Client: My target is the ribonuclease P protein component from Proteinivoraceae: MYNGFLPLRKNADFRNIYNKGKSLSTKNIVIYYSKSDSTGRVGFVVSKKIGKAIVRNRFKRMIREAFRTTNIPLEPNLDIIILARPRILDADYFSIRKDLVYLCKKIKKQVLLSEENNG

My starting binder is an antibody Fv: VH: EVQLVESGGGLVQPGGSLRLSCAASGYTFSDYEINWVRQAPGKGLEWVGWIYAGDGDTTYAADFKRRFTFSLDTSKSTAYLQMNSLRAEDTAVYYCAKPQDYFGEFDFEDEVWGQGTLVTVSS VL: DIQMTQSPSSLSASVGDRVTITCSASQDISKSLNWYQQKPGKAPKVLIYFASKLESGVPSRFSGSGSGTDFTLTISSLQPEDFATYYCQQQDPSSSTFGQGTKVEIK

Folding the sequences together gives this model.
């Protein structure tokens, strides 16, 4: 469990978030998000363009740890995917953590605006 | 190399039963769903349903819920489609398919289909 | 229970023609739509996913568009290898439905 989020595990659930979700990005990461019917889930993805499996696993662990240990300003009521972009190879842990907080604040704002317009 | 091989098709009488197999190789079986799709001769594609190989969770198309059952043998990386109370309209080629890998944005590996196995329901 | 309606059921065309196939969903499916090509005796092959994204290795003469309920597959200049049957498929969260197919034949 990551900051109250459950792990996103099923391939079809990743597909559905990519398909119906919205996204925001920095040079290092993209976050896809959609409304969850239950406790929110988080998945961590590293593009095959970044490198071989050992490199991808290293950055996947780094993003996962940044998300786990950072005070994320986002309620665990969304399904989200955090994707590493190729430029992440030039980033350090603190840059990744900063990007996560920045994007999660923007997502929280956009979800609140969307709920007001629909409700 | 990702590969799916269907087997178990053949001739069966109306009211009979048949179990199809889908043997998977070349990937982590438990990470993906297996879809079952059929195609009657000269007709279009019809989705039968899917089973998630990791936990056995299933979804069936409404027309098949009562007569068709999915199962797994994870030690053999194999999915099964059990068909009961077969009718002439169940005559089709039956495919299994592994979906695209959605664990990576826009560098998805192609979806993989088996060759199909023919089921003929006839007196 | 999402119904997918494909049009036309068949068409005849010549090499070099622009071909357009449409697919309509009975409810909003956002961009949850794939396009497949199938040749006789073969399993279907995905061409387009997420309504408009080209699968790797698919020629750029294929394109997809649409969102919500109405979707289009376009072949900008038909080639001899493009004579086949085409299907749309919706993939709503846990279920799926195919359109009935469009057969593209040599005129």
């Amino acid at each position: 469990m990551y900051n109250g989020f459950l792990p996103l595990r099923k391939n079809a659930d990743f597909r559905n978030i990519y398909n119906k979700g919205k996204s925001l990005s920095t040079k290092n990461i993209v976050i896809y998000y959609s409304k969850s019917d239950s406790t929110g889930r988080v998945g961590f993805v590293v593009s095959k363009k970044i490198g071989k499996a050992i490199v991808r696993n290293r950055f996947k662990r780094m993003i996962r740890e940044a998300f786990r240990t950072t005070n994320i300003p986002l309620e665990p009521n969304l399904d989200i995917i955090i994707l590493a972009r190729p430029r992440i190879l030039d980033a350090d842990y603190f840059s990744i953590r900063k990007d996560l907080v920045y994007l999660c604040k923007k997502i929280k704002k956009q979800v609140l605006l969307s709920e007001e317009n629909n409700g | 190399e990702v590969q799916l091989v269907e087997s178990g098709g053949g001739l069966v009488q109306p009211g009979g039963s048949l179990r199809l197999s889908c043997a998977a190789s070349g990937y982590t079986f438990s990470d993906y769903e297996i879809n079952w799709v059929r195609q009657a001769p000269g007709k279009g594609l019809e989705w039968v349903g899917w089973i998630y190989a990791g936990d056995g969770d299933t979804t069936y198309a409404a027309d098949f819920k009562r007569r068709f059952t999915f199962s797994l043998d994870t030690s053999k990386s194999t999915a099964y489609l059990q068909m009961n109370s077969l009718r002439a309209e169940d005559t089709a080629v039956y495919y299994c398919a592994k979906p695209q890998d959605y664990f990576g944005e826009f560098d998805f590996e192609d979806e993989v289909w088996g060759q199909g196995t023919l089921v003929t329901v006839s007196s | 229970d999402i119904q997918m309606t494909q049009s036309p059921s068949s068409l005849s065309a010549s090499v070099g023609d622009r071909v357009t196939i449409t697919c309509s969903a009975s409810q909003d499916i956002s961009k949850s739509l794939n396009w497949y090509q199938q040749k006789p005796g073969k399993a279907p092959k995905v061409l387009i996913y997420f309504a408009s994204k080209l699968e790797s290795g698919v020629p750029s003469r294929f394109s997809g568009s649409g969102s919500g309920t109405d979707f289009t597959l376009t072949i900008s200049s038909l080639q001899p290898e493009d004579f086949a049957t085409y299907y749309c498929q919706q993939q709503d969260p846990s279920s799926s439905t195919f359109g009935q197919g469009t057969k593209v034949e040599i005129k």

How does it sit?

Consultant: All structures and effects here are computed, by comparing predicted interfaces, rather than measured. Numbering runs sequentially along each chain; H: and L: mark the binder's heavy and light chains, and target residues have no prefix.

The Fv grips a helical stretch from N11 to K20. In CDR-H3, H:Y102 and H:F103 lie against N11 and F14, while the light chain meets R15, Y18 and N19. Acidic side chains pair with the surrounding K10, K20 and K48.

Client: The first round makes H:E105W and H:E109W in CDR-H3, where H:E105 touches L83 and H:E109 forms a salt bridge with K48. How does it compare with the start?

Consultant: It probably underperforms by a wide margin, so the start remains the running best. No reliable pose emerges. Trading two acids for bulky rings may suit this basic surface poorly.

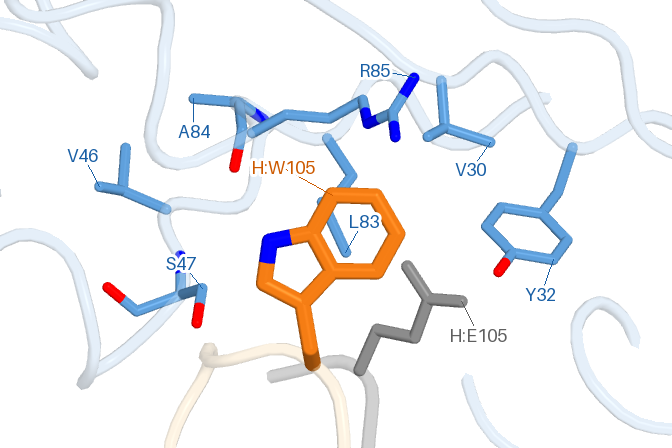
H:E105W near L83, overlaid on the earlier pose, with the old side chain gray, the new one orange and target residues blue. Throughout, dashed lines are the polar contacts of just the one model drawn; the text goes by what most predictions agree on, which may be fewer bonds.

Client: Do H:E33L and H:F103W damage the interface? H:E33, in CDR-H1, hydrogen-bonds to the A12 backbone, and H:F103 rests on N11 and F14.

Consultant: Yes, predicted binding suffers badly, and both are dropped. The binder cannot be placed with confidence. Leucine cannot make that hydrogen bond and tryptophan may crowd the helix, so either could be responsible.

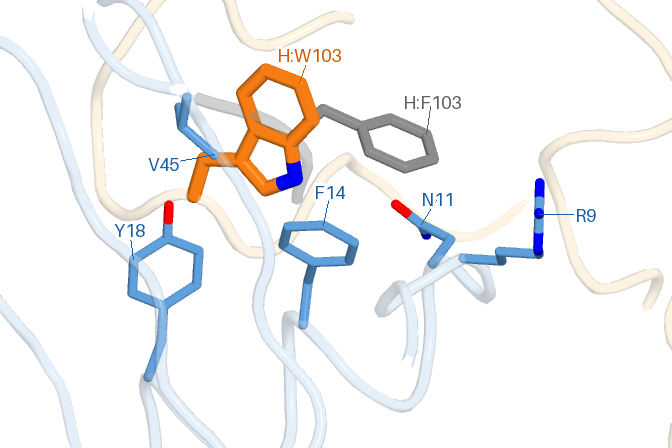
H:F103W near N11 and F14, overlaid on the earlier pose.

Client: H:D57, in CDR-H2, pairs with K10, and L:F50, in CDR-L2, covers R15, Y18 and N19. With H:D57R and L:F50R, does the binder hold on any differently?

Consultant: Yes, it is predicted to lose some hold, so neither stays. L:R50 touches Y18 and hydrogen-bonds to its backbone, but H:R57 puts a positive charge beside K10. Replacing attraction with repulsion is a plausible cause, though the changes are not separated.

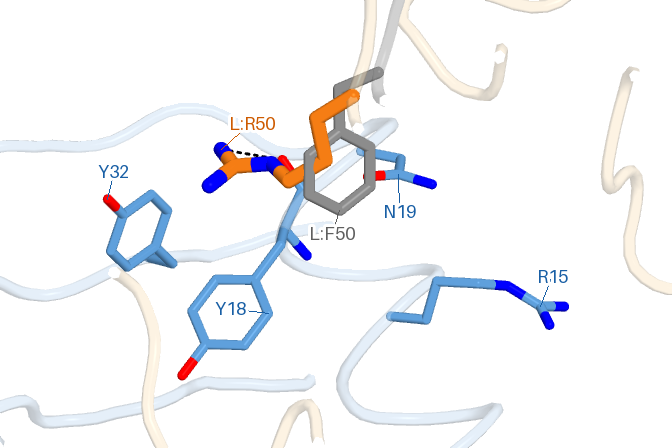
L:F50R beside R15, Y18 and N19.

Client: Evaluate H:Y52N with H:F103W against the running best. The CDR-H2 tyrosine leans on K10, the phenylalanine on N11 and F14.

Consultant: The pair probably falls far short and is discarded. There is no trustworthy pose to inspect. Both rounds containing H:F103W go badly, which casts suspicion on the larger ring without isolating it.

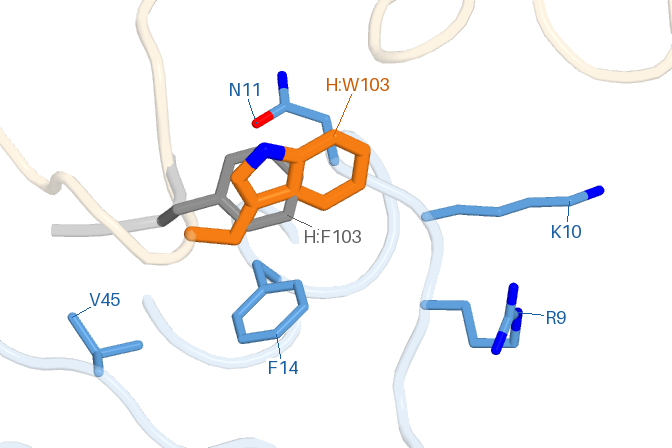
H:F103W with K10, N11 and F14.

Client: Would H:D57Y and L:S32T harm the interface? H:D57 has its salt bridge to K10, and L:S32, in CDR-L1, has a backbone hydrogen bond to N19.

Consultant: Yes, binding is expected to suffer greatly, so the start stands. The placement is uncertain, but both variants that remove the H:D57 acid fare worse, suggesting that K10 favors a negative partner there.

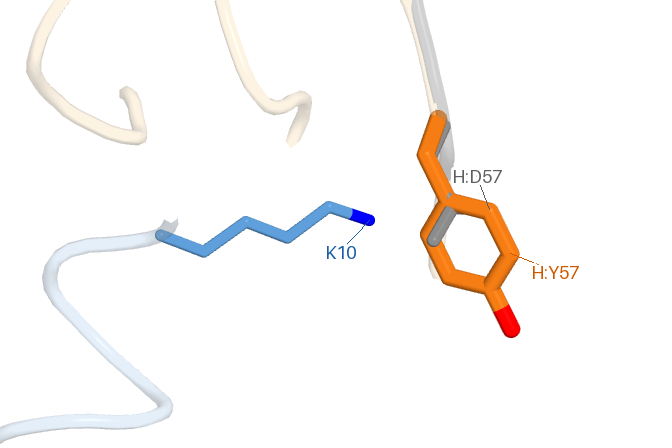
H:D57Y near K10, overlaid on the earlier pose.

Client: If we swap in H:F103S and H:E105L, does the grip change? The old residues touch N11 and F14, and L83, respectively.

Consultant: Yes, the modelled grip weakens, and neither is kept. Serine still reaches F14 but loses N11, and leucine finds no lasting contact. A small polar group probably cannot cover the surface that the ring does.

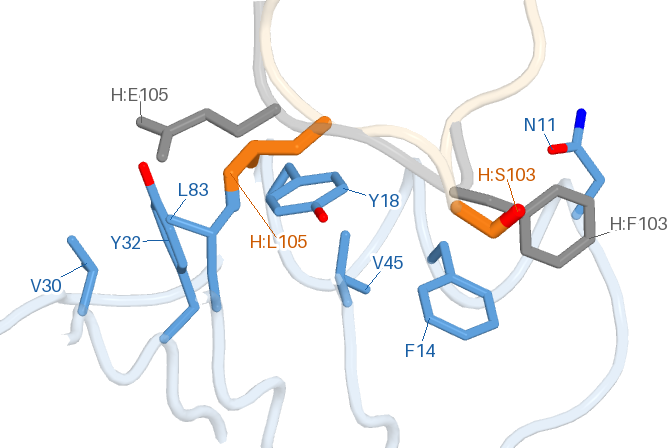
H:F103S and H:E105L with N11, F14 and L83.

Client: How do H:G104N and L:F50G compare with the running best? The CDR-H3 glycine grazes Y18 and V45, while the phenylalanine lies across R15, Y18 and N19.

Consultant: They probably outperform it, and this becomes the running best. H:N104 only brushes V45, and L:G50 only brushes N19. Nearby, L:K31 gains a backbone-to-backbone hydrogen bond with N19 as L:S32 loses its own bond, L:S30 meets K20, and H:E105 shifts from L83 to K48. Removing the ring may let CDR-L1 settle against the helix, though neither change can take sole credit.

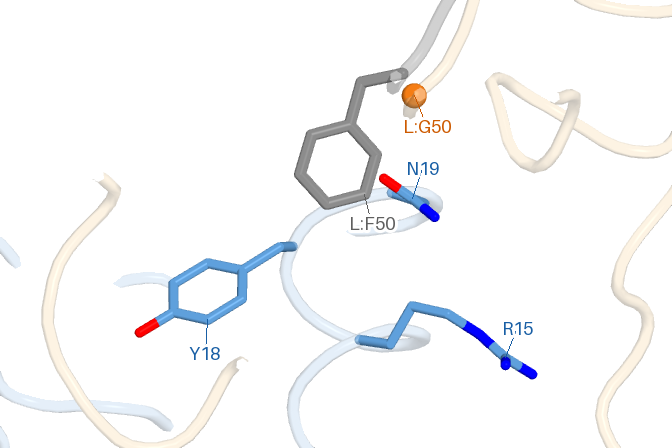
L:F50G beside R15, Y18 and N19.

Client: Can you tell me whether H:D101Y and H:Y102L damage the interface? H:D101 skims N11, while H:Y102 contacts N11, F14, R15 and Y18 and bonds to N11 through its backbone.

Consultant: Yes, predicted binding drops sharply, and the pair is set aside. No dependable pose results. Leucine may be unable to span the helix face as tyrosine does, and the new ring next door could also interfere.

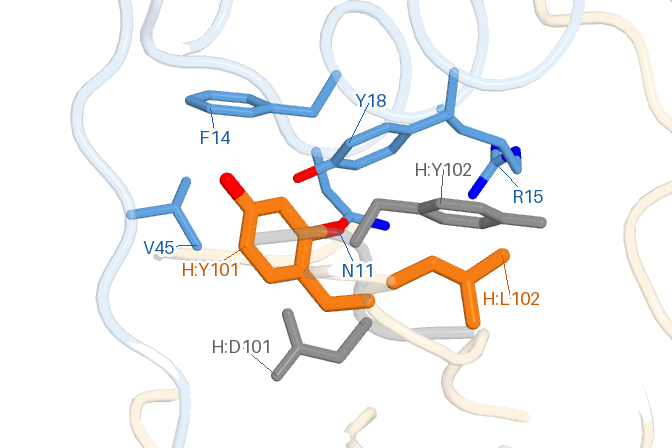
H:D101Y and H:Y102L with N11, F14, R15 and Y18.

Client: Do H:Y102D and L:Q91W alter the hold? They replace that same tyrosine and a CDR-L3 glutamine that touches R15 and bonds to it through its backbone.

Consultant: Yes, the computed hold is far weaker, so neither carries forward. Without a credible pose I can only infer, but two different replacements of H:Y102 now accompany large losses, consistent with its ring being an anchor.

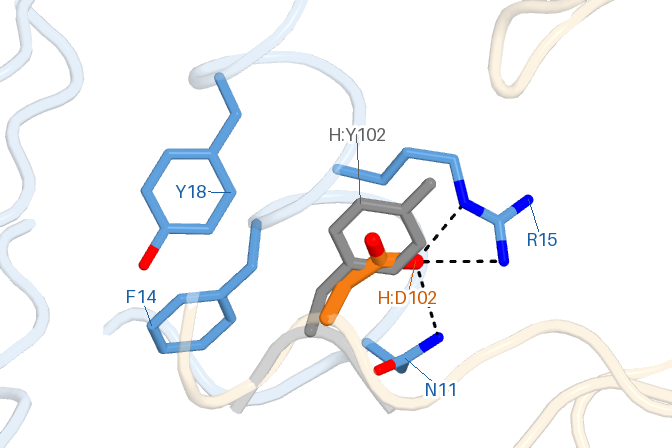
H:Y102D with N11, F14, R15 and Y18.

Client: Evaluate L:K31F alone. This CDR-L1 lysine rests against N19, and their backbones share a hydrogen bond.

Consultant: It probably matches the running best, which stays as it is. Phenylalanine keeps both interactions, and H:Y102 adds a backbone hydrogen bond to Y18. A contact made through the main chain plausibly tolerates a different side chain.

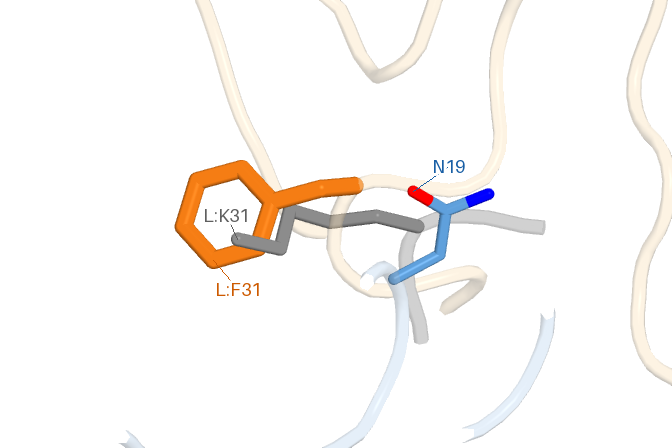
L:K31F beside N19.

Client: Does H:Y52H together with L:K31F hurt the interface? The old residues contact K10 and N19, respectively.

Consultant: No, it is predicted to benefit binding, and both join the running best. H:H52 still lies against K10, L:F31 reaches G21 as well as N19, and L:S32 touches N19. Salt bridges from H:E33 to R15 and from L:D92 to K20 are lost. Since L:K31F alone is neutral, the histidine or the combination seems responsible, but the contacts do not clearly show why.

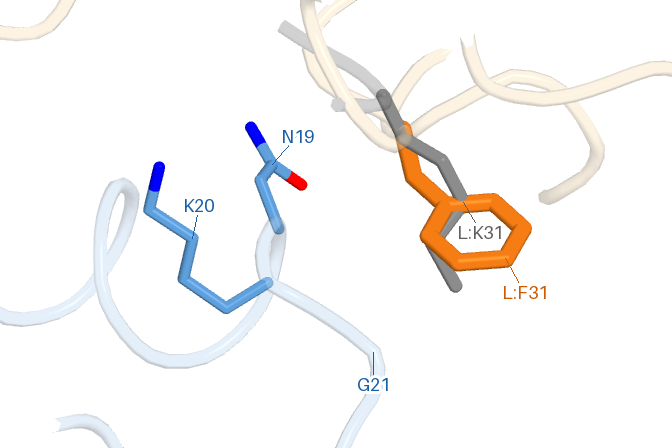
L:K31F with N19, K20 and G21.

Client: With H:Q100F and H:F108E in CDR-H3, does it hold on differently? H:Q100 bonds to N11 through its backbone, and H:F108 now only grazes K48.

Consultant: Yes, it is expected to hold less well, so both are dropped. H:F100 keeps the backbone bond, but H:E108 finds no stable partner. L:F31 loses G21 and L:S32 loses N19, although L:S30 gains a bond to the N19 backbone. Simply adding an acid near a lysine is apparently not enough.

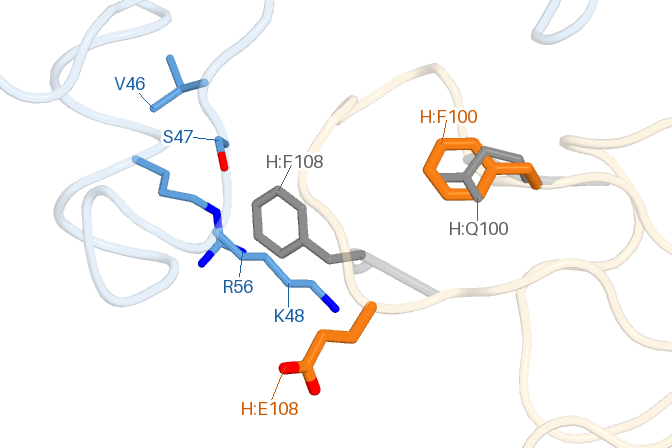
H:Q100F and H:F108E with S47, K48 and R56.

Client: How do H:P99T and L:Q91Y measure up? The CDR-H3 proline hardly reaches N11, and the glutamine lies against R15.

Consultant: They probably do far worse than the running best and are not kept. No convincing pose appears. Proline may help shape its loop, or a ring may not fit at L:Q91, where both aromatic replacements accompany large losses.

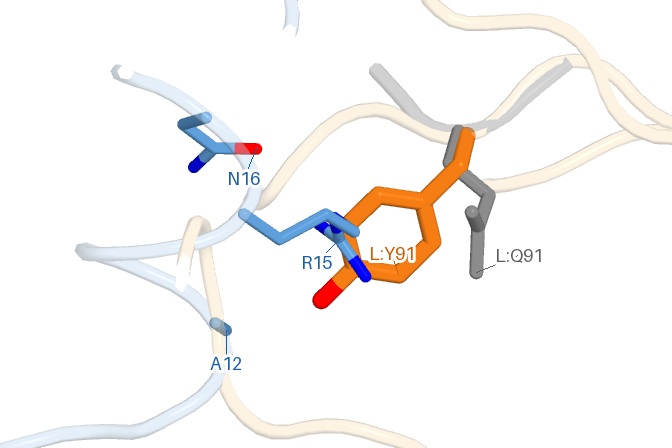
L:Q91Y near A12, R15 and N16, overlaid on the earlier pose.

Client: Does H:F106L damage the interface? This CDR-H3 phenylalanine touches A53.

Consultant: No, predicted binding holds about level, and the running best is unchanged. Leucine contacts L83 instead, and L:D92 regains its salt bridge with K20. Either hydrophobic side chain seems acceptable here.

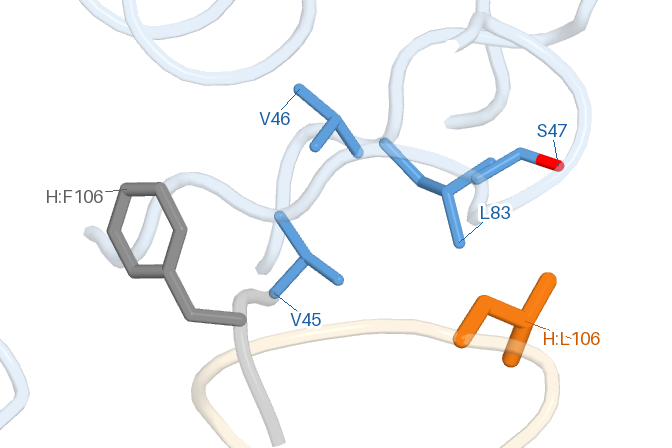
H:F106L near V45 and L83, with the old binder overlaid on the new pose.

Client: If we swap in L:P93G, is the hold any different? This CDR-L3 proline makes a backbone hydrogen bond to N16.

Consultant: Yes, it is predicted to hold on better, and the change is kept. The glycine backbone bonds to both R15 and N16, and the salt bridge between L:D92 and K20 returns. Freed from proline's ring, the loop can probably align more closely with the helix.

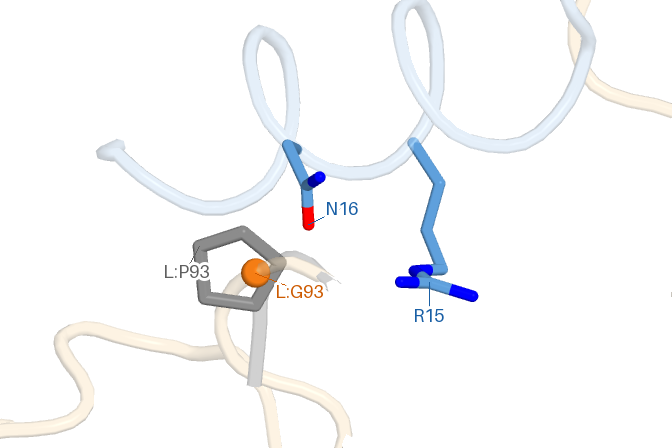
L:P93G beside R15 and N16.

Client: Which design is best overall?

Consultant: The one carrying H:Y52H, H:G104N, L:K31F, L:F50G and L:P93G, which has a confidently modelled interface and is predicted to bind far better than the start: VH: EVQLVESGGGLVQPGGSLRLSCAASGYTFSDYEINWVRQAPGKGLEWVGWIHAGDGDTTYAADFKRRFTFSLDTSKSTAYLQMNSLRAEDTAVYYCAKPQDYFNEFDFEDEVWGQGTLVTVSS VL: DIQMTQSPSSLSASVGDRVTITCSASQDISFSLNWYQQKPGKAPKVLIYGASKLESGVPSRFSGSGSGTDFTLTISSLQPEDFATYYCQQQDGSSSTFGQGTKVEIK

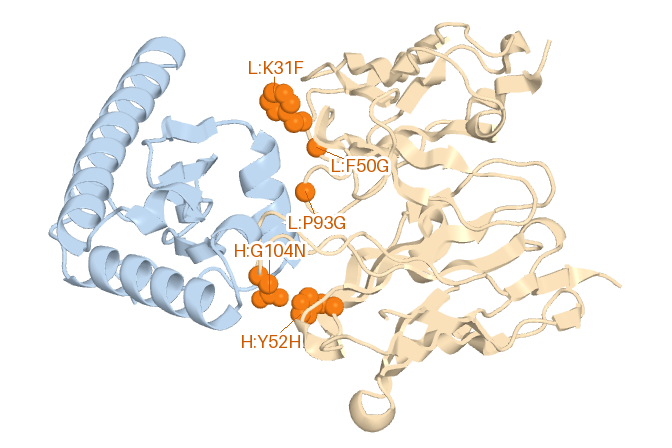
The final complex, with the target pale blue, the binder pale orange and side chains that differ from the start as orange spheres.

Client: So what does this target want from a binder?

Consultant: The predictions favor an aromatic core, with H:Y102 across N11, F14, R15 and Y18 and H:F103 beside it. Around that core they favor acids with definite partners: H:D55 and H:D57 at K10, L:D92 at K20, and H:E33 and H:D107 at the backbones of A12 and K48. They also favor light-chain backbone bonds to R15, N16 and N19, with a flexible L:G93. The small L:G50 and the H:H52 ring against K10 do well alongside their companion changes.

They disfavor losing the acid at H:D57, replacing either core ring, putting an aromatic at L:Q91, or trading the CDR-H3 glutamates for tryptophans. Those cautions all come from paired changes, so each is an inference about the individual position.